An acidic, largely polar surface is hard to grip, because its side chains are already well served by water and a binder must repay them with well-placed charges and hydrogen bonds. This site, on a 2Fe-2S iron-sulfur cluster binding domain-containing protein from Chitinophagaceae, combined such a surface with a loop rich in glycine and cysteine.

Target: MYTIIVSFTDKKSPLQLKRIAAGQTLLEVLLNDDVNIRHDCGGVCHCTTCHIYIEKGGNFLEEPSKRETDFLKKVAQRKPESRLACQCLLLAGKGEITVRLPDGE

Starting minibinder, 91 residues: NLKQRIIRILRRILRILERIKRRIFKRFAKQYKRDFGRKPPFTAEQFVNGNAKGMPPWNKKFPRRKRIYKRHLKVARIYMIIDRIIERLEQ

Computed backbone of the complex, before any changes:
């Protein structure tokens, strides 16, 4: 079981999502808790709108594919910790993951 | 050879998943019209292939649309996993 700490670039209060099961993506986790995140492609890695930053716990997530890496190059605010939430598959295990949502501008 | 046969099987599964996503879209579009009084601003093709611009934010007011969409996300995850397996086999 994972704890996901969700912080926001625009200084909204962070959220703590507890008892999150492995085997789903961070996009699924965020949407299940009604966190507002864009995903214009519908979660199939054809856009960059589900862009997030993984601040802690990236080792609990499946590594980026070449496809994800190529799409991340298109993100204006890209950082080394940038991921696409639809590609962040939670691996078997337990821990704490801290994600930060870039604000909608 | 065996590797190529496995790839062909996996690609057939991907085509089945695409058909499933189109059926999910039909249910999604019907519910979307009930929720908003109009059709979604995207086609089935755009929904399946990742160009569904204009998707409204998710909230608690529309739980049936959310449930249908969550099914789509599960299928998209399975598609992604199979697609990655094919990629590794082709290297």
């Amino acid at each position: 079981m994972y704890t996901i700490i969700v912080s926001f670039t625009d200084k909204k209060s962070p959220l703590q999502l507890k008892r999150i099961a492995a085997g789903q993506t961070l996009l699924e986790v965020l949407l299940n808790d009604d966190v507002n995140i864009r995903h214009d492609c519908g979660g199939v890695c054809h856009c960059t709108t589900c862009h997030i930053y993984i601040e802690k716990g990236g080792n609990f997530l499946e590594e980026p594919s070449k496809r994800e890496t190529d799409f991340l190059k298109k993100v204006a605010q890209r950082k080394p910790e940038s991921r696409l939430a639809c590609q962040c598959l939670l691996l078997a295990g337990k821990g704490e993951i801290t994600v930060r949502l870039p604000d909608g501008e | 050879n065996l590797k190529q046969r496995i790839i062909r099987i996996l690609r057939r599964i991907l085509r089945i998943l695409e058909r499933i996503k189109r059926r999910i879209f039909k249910r999604f579009a019907k519910q979307y019209k009930r929720d908003f009084g109009r059709k979604p601003p995207f086609t089935a093709e755009q929904f399946v292939n990742g160009n569904a611009k204009g998707m409204p934010p998710w909230n608690k007011k529309f739980p049936r649309r959310k449930r249908i969409y969550k099914r789509h996300l599960k299928v998209a995850r399975i598609y992604m996993i199979i697609d990655r397996i094919i990629e590794r086999l082709e290297q």

All structures and binding outcomes here were computational estimates, and none was measured. Each variant was made from the incumbent, the best design up to that point. Residues belong to the binder unless marked as the target's.

With F47V, N49P and L73V, predicted recognition of the target deteriorated sharply. N49 in helix 2 had hydrogen-bonded through its backbone to target H46, L73 in helix 3 had rested against target E28, and F47 had grazed target C41. The variant could not be placed reliably. Proline may have distorted the backbone, although the two smaller side chains could also have been responsible.

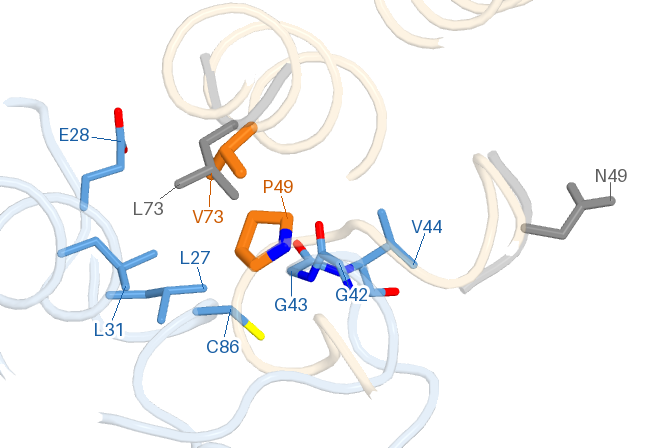
L73V and N49P, laid onto the earlier pose near target E28, L31 and V44, with old side chains gray, new ones orange and target residues blue. These views use one predicted model apiece and draw its polar contacts as dashes; the text goes by what most predictions agree on, which may be fewer bonds.

The K60Q and R77Y variant was expected to bind far less tightly than the incumbent. Loop residue K60 had only brushed target D34, but R77 in helix 3 had formed a salt bridge with target E28 and a hydrogen bond to the target's G23 backbone. Tyrosine cannot supply that charge, which may be why no dependable complex emerged.

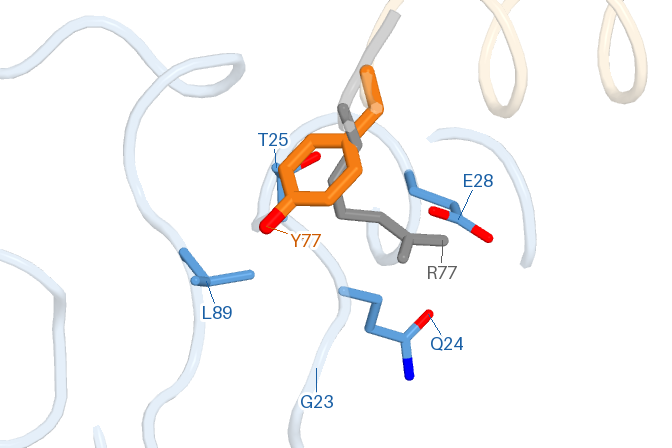
R77Y beside target G23, Q24 and E28.

Next came K66E, A76V and M80I, all in helix 3, and the result was modelled as a much looser binder with no trustworthy placement. K66 had paired with target D34 and hydrogen-bonded to the backbone of target L31 and N32, so glutamate plausibly turned attraction into repulsion. The other mutations, facing target V44 and Q87, added branched side chains that helices tend to dislike.

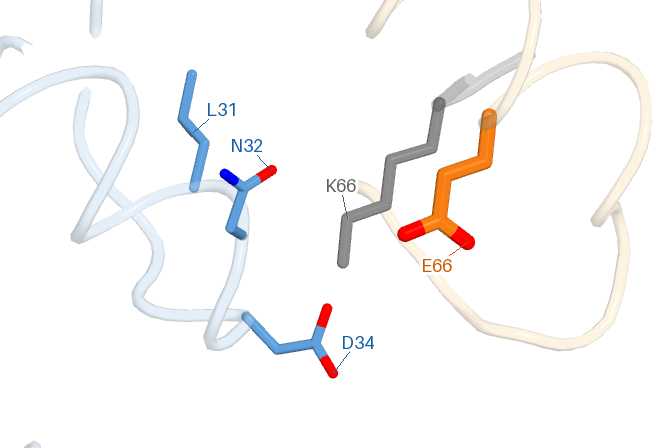
K66E beside target L31, N32 and D34.

Following K60E and K66L, predicted binding was far worse, and the binder's position became uncertain. Both lysines had been near target D34. Leucine could replace neither the salt bridge nor the hydrogen bonds of K66, and the glutamate probably added repulsion.

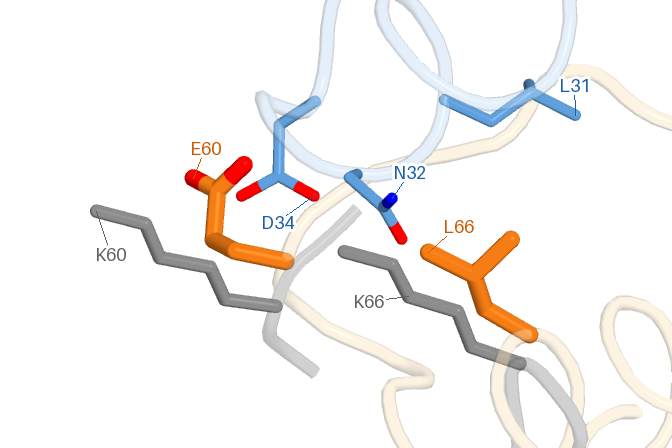
K66L and K60E near target L31, N32 and D34.

N49G with R84E: probable severe impairment. R84 in helix 3 had made a salt bridge with target E62 and hydrogen bonds to the target's E63 backbone and Q87. No convincing complex remained, perhaps because an acid now faced an acidic patch, or because glycine loosened helix 2.

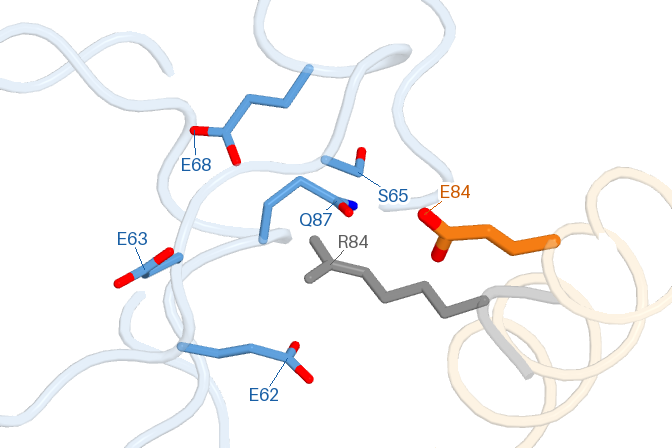
R84E among target E62, E63, S65 and Q87.

When M80E and R84H were made, computed recognition fell steeply, leaving no reliable binding geometry. M80 had lain against target Q87. Glutamate brought negative charge toward the same acidic patch, while histidine, short and mostly neutral, was unlikely to replace the arginine's salt bridge.

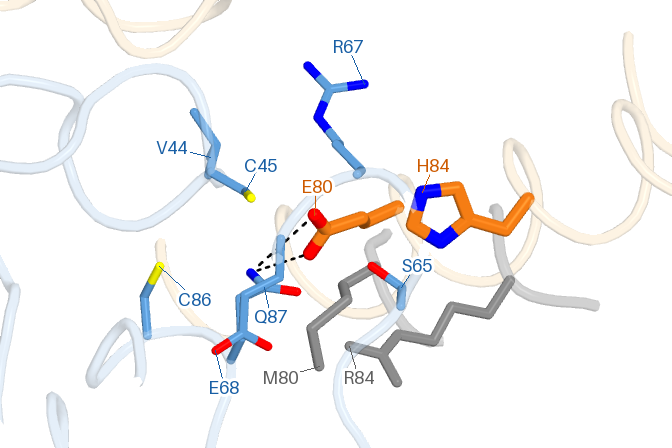
R84H and M80E near target V44, S65, E68 and Q87.

The P57A and K60E variant was predicted to bind less tightly. Both positions lay in the loop before helix 3. Alanine lost the proline's faint contact with target N36, and E60 sat close to the like charge of target D34. New packing of K70 on target N32 apparently did not compensate.

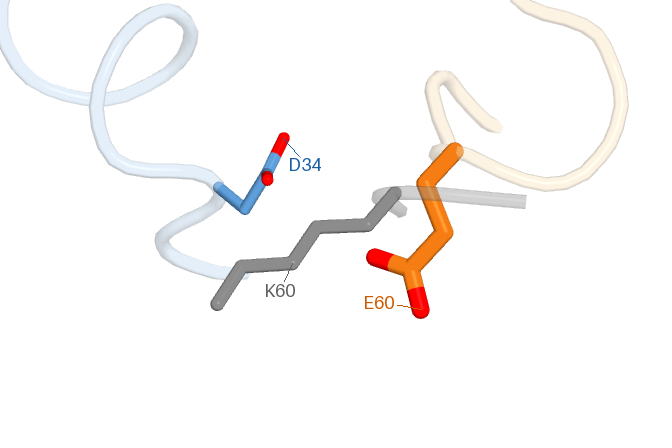
K60E beside target D34.

The next pair, I9R and A52M, gave a tighter predicted binder, which became the incumbent. Loop residue 52 kept its backbone hydrogen bond with target D40, and the longer methionine also reached target G42, although H72 lost its hydrogen bond there. Covering exposed glycine backbone could explain the gain, but I9R, in helix 1 and without steady target contact, may have contributed.

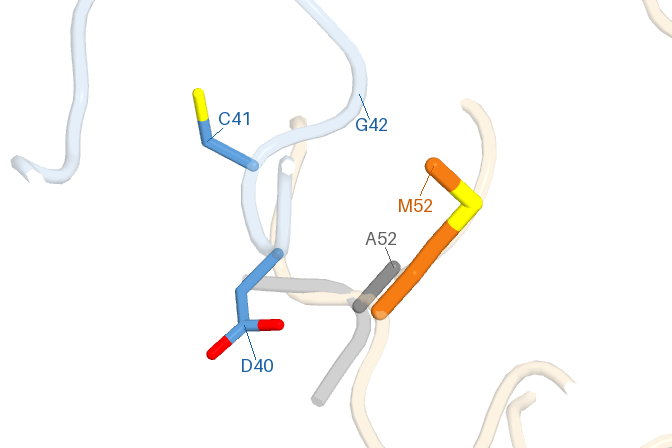
A52M beside target D40, C41 and G42.

After N51L and Y69F, the target was expected to be bound less well. Phenylalanine in helix 3 still lay against target H39 but lacked the tyrosine's hydrogen bond to it. Loop residue L51 gained packing on target H46, so the missing hydroxyl was a plausible cause, though not an isolated one.

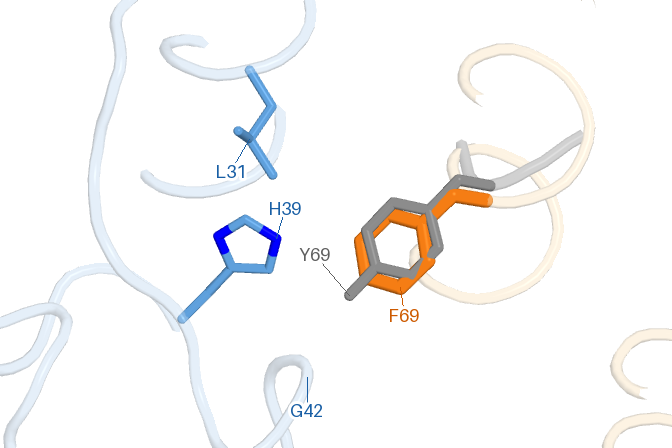
Y69F near target L31, H39 and G42.

G50M, N51K and K66H together: a probable large loss, with no credible docking. G50 and N51 had skimmed the target loop around D40 and C41, where longer side chains may not have fitted. Histidine at 66 probably also surrendered the salt bridge to target D34.

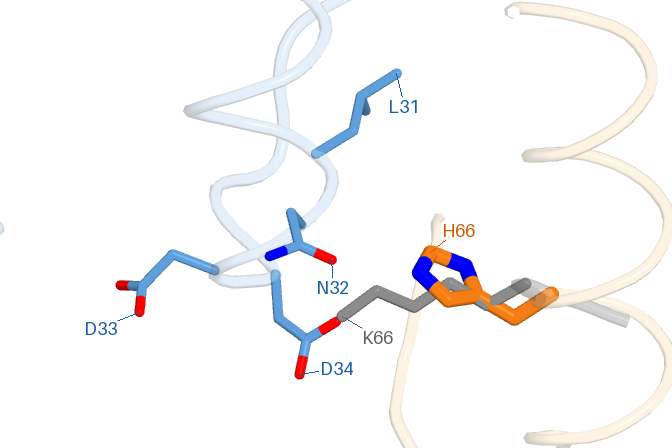
K66H near target L31, N32 and D34.

With G50D, K70R and R84K, modelled recognition deteriorated greatly. D50 met target V44, and R70 leaned on target N32 without the former hydrogen bond. K84 hydrogen-bonded to target Q87 but lost the arginine's links to target E62, E63 and S65, suggesting that charge alone was insufficient there. A new salt bridge from E87 to target R67 did not rescue the variant.

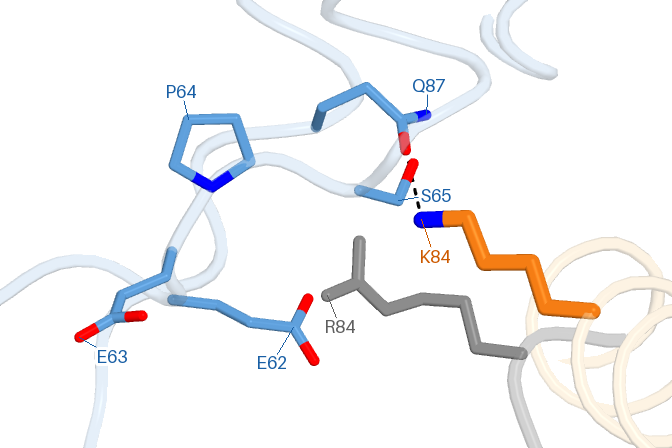
R84K among target E62, E63, S65 and Q87.

The Y69W and R84Y variant was expected to bind far more weakly, and its orientation was unresolved. Tryptophan is bulkier than tyrosine and would place its hydrogen-bond donor differently relative to target H39, while tyrosine at 84 could not form the salt bridge with target E62. Either might have been decisive.

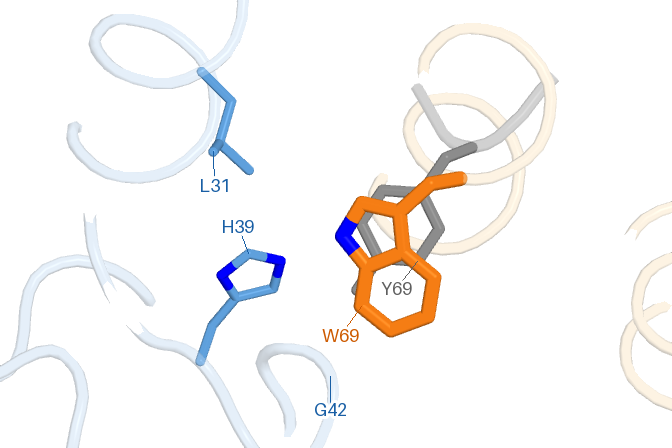
Y69W near target L31, H39 and G42.

Then R77T and D83E were evaluated, giving a binder predicted to be about as tight as the incumbent, which was retained. Threonine exchanged the salt bridge with target E28 for a hydrogen bond, and K74 took over the charge pairing. Farther along helix 3, E83 gained a salt bridge with target R67. These contacts may have offset the loss of arginine.

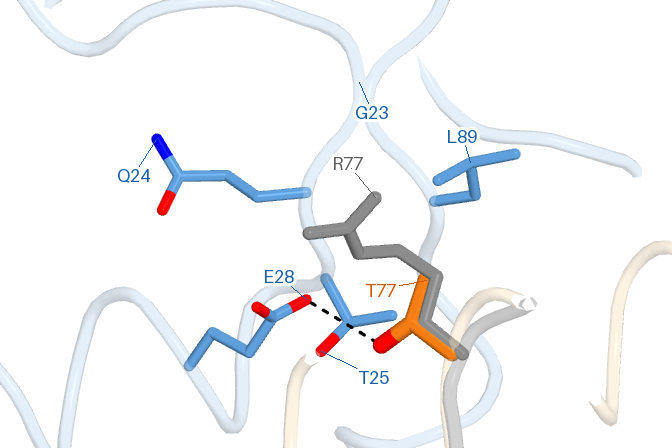
R77T beside target G23, T25 and E28.

Following K60S, K74N and M80Y, computed binding was much worse. The three positions kept similar contacts with target D34, E28 and Q87, respectively, and only the packing of R77 on target G23 disappeared. The contacts did not explain so large a drop, though two positive charges near target acids were gone.

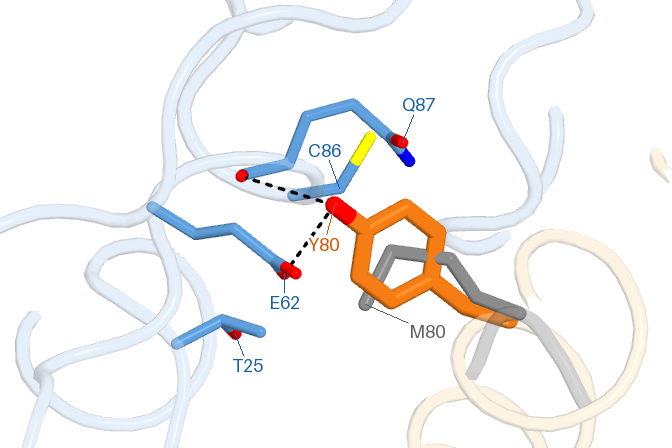
M80Y near target T25, E62 and Q87.

R27P, M55F and R65L: probable improvement, and all three were carried forward. Loop residue M55 had made no lasting contact, whereas phenylalanine settled against target H39, a suitable partner for an aromatic ring. This may have outweighed contacts lost by M52, K66 and M80. Positions 27 and 65 stayed off the interface, but indirect effects could not be excluded.

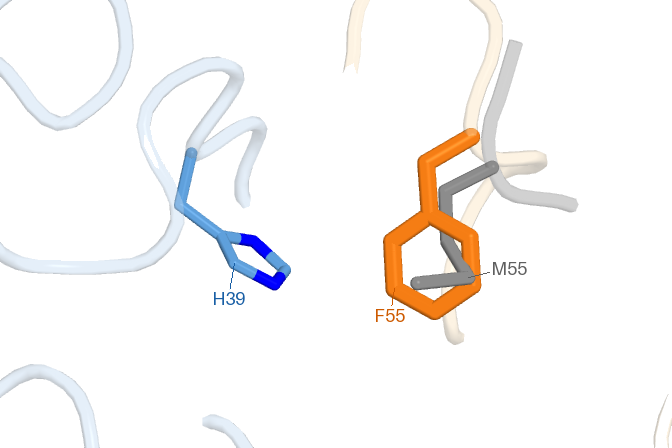
M55F beside target H39.

Once Q4E, N51L and F62S were introduced, predicted recognition declined. L51 gained a backbone hydrogen bond with target D40, Y79 and M80 added packing, and positions 4 and 62 made no steady contact, so the interface offered no clear explanation. Both variants containing N51L had now fared worse, though it never appeared alone.

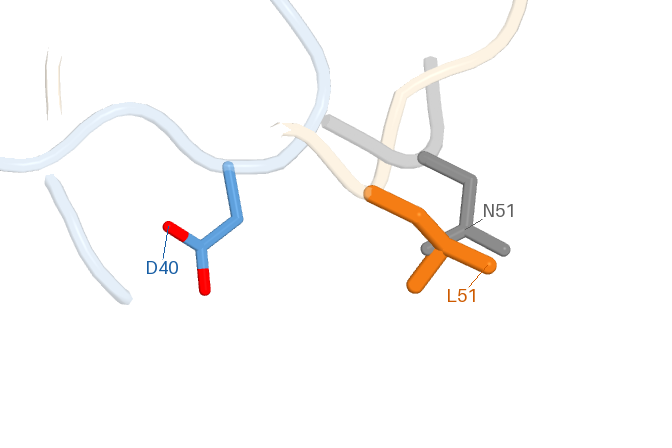
N51L beside target D40.

The K74M and A76R variant was modelled as binding far less tightly. Alanine in helix 3 had only grazed the target loop, while arginine pressed against target G42 and V44 and hydrogen-bonded to the former's backbone. However, K66 and R84 each lost some packing, hinting that the bulk shifted the helix. K74M also removed a positive charge near target E28.

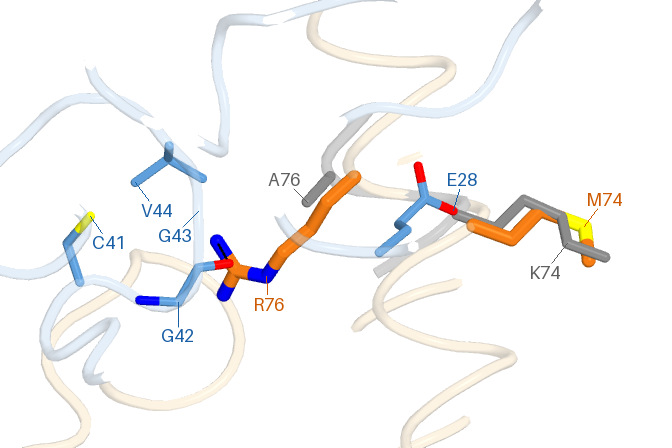
A76R and K74M near target E28, G42 and V44.

Q4E was also evaluated with K30R, and this pair yielded a tighter predicted binder that replaced the incumbent. Neither helix 1 position touched the target steadily, before or after. M80 regained packing on target Q87 and E87 hydrogen-bonded to the backbone of target K66, but how the mutations brought this about was unclear.

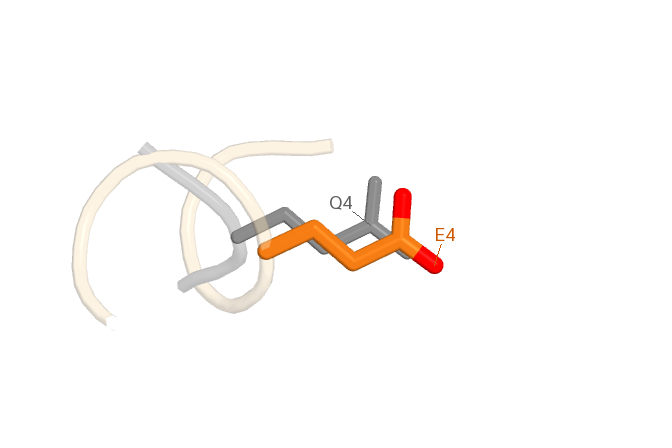
Q4E, with no target residue close enough to be drawn.

After K21M, V48L and G54Y, the target was expected to be bound far worse. A glancing contact with target V44 passed from position 21 in helix 1 to position 48 in helix 2, while H72 and M80 gained contacts. None of this accounted for the loss. Y54 stayed clear of the target, but its loop may have needed glycine's flexibility.

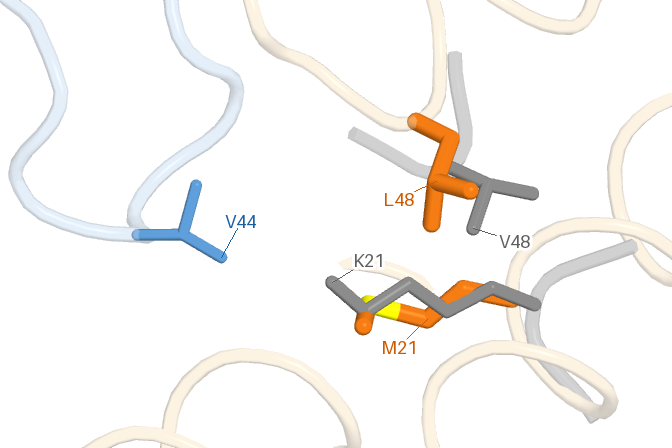
V48L and K21M near target V44.

The best design overall carried Q4E, I9R, R27P, K30R, A52M, M55F and R65L. It was predicted to bind far better than the starting design, with a confidently modelled interface.

Final sequence: NLKERIIRRLRRILRILERIKRRIFKPFARQYKRDFGRKPPFTAEQFVNGNMKGFPPWNKKFPRLKRIYKRHLKVARIYMIIDRIIERLEQ

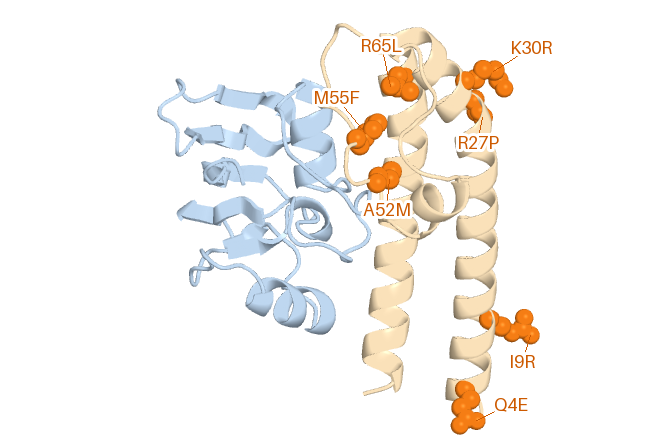
The final complex, with the target pale blue, the binder pale orange and side chains that differ from the start as orange spheres.

The predictions favored a helix 3 that met the target's acids with long, positive side chains: K66 for target D34, R77 for target E28 and R84 for target E62. Every variant that altered 66 or 84 fared far worse, even with lysine at 84, although each carried other mutations too. Position 77 accepted threonine when other salt bridges formed. Toward the helix's end, the acids D83 and E87 suited the target's K66 and R67, while L73 and M80 supplied nonpolar packing.

Around target H39 and D40, the models favored tyrosine at 69 with its hydroxyl intact, phenylalanine at 55, and methionine at 52 with its backbone hydrogen bond, alongside W58 against target L31. They disfavored variants that put acids at 60, 66, 80 or 84, added bulk at 76, or replaced N49, G50, N51 or G54. Extra contacts alone did not ensure better predicted binding, and the gains came in variants that left the main charge pairs in place.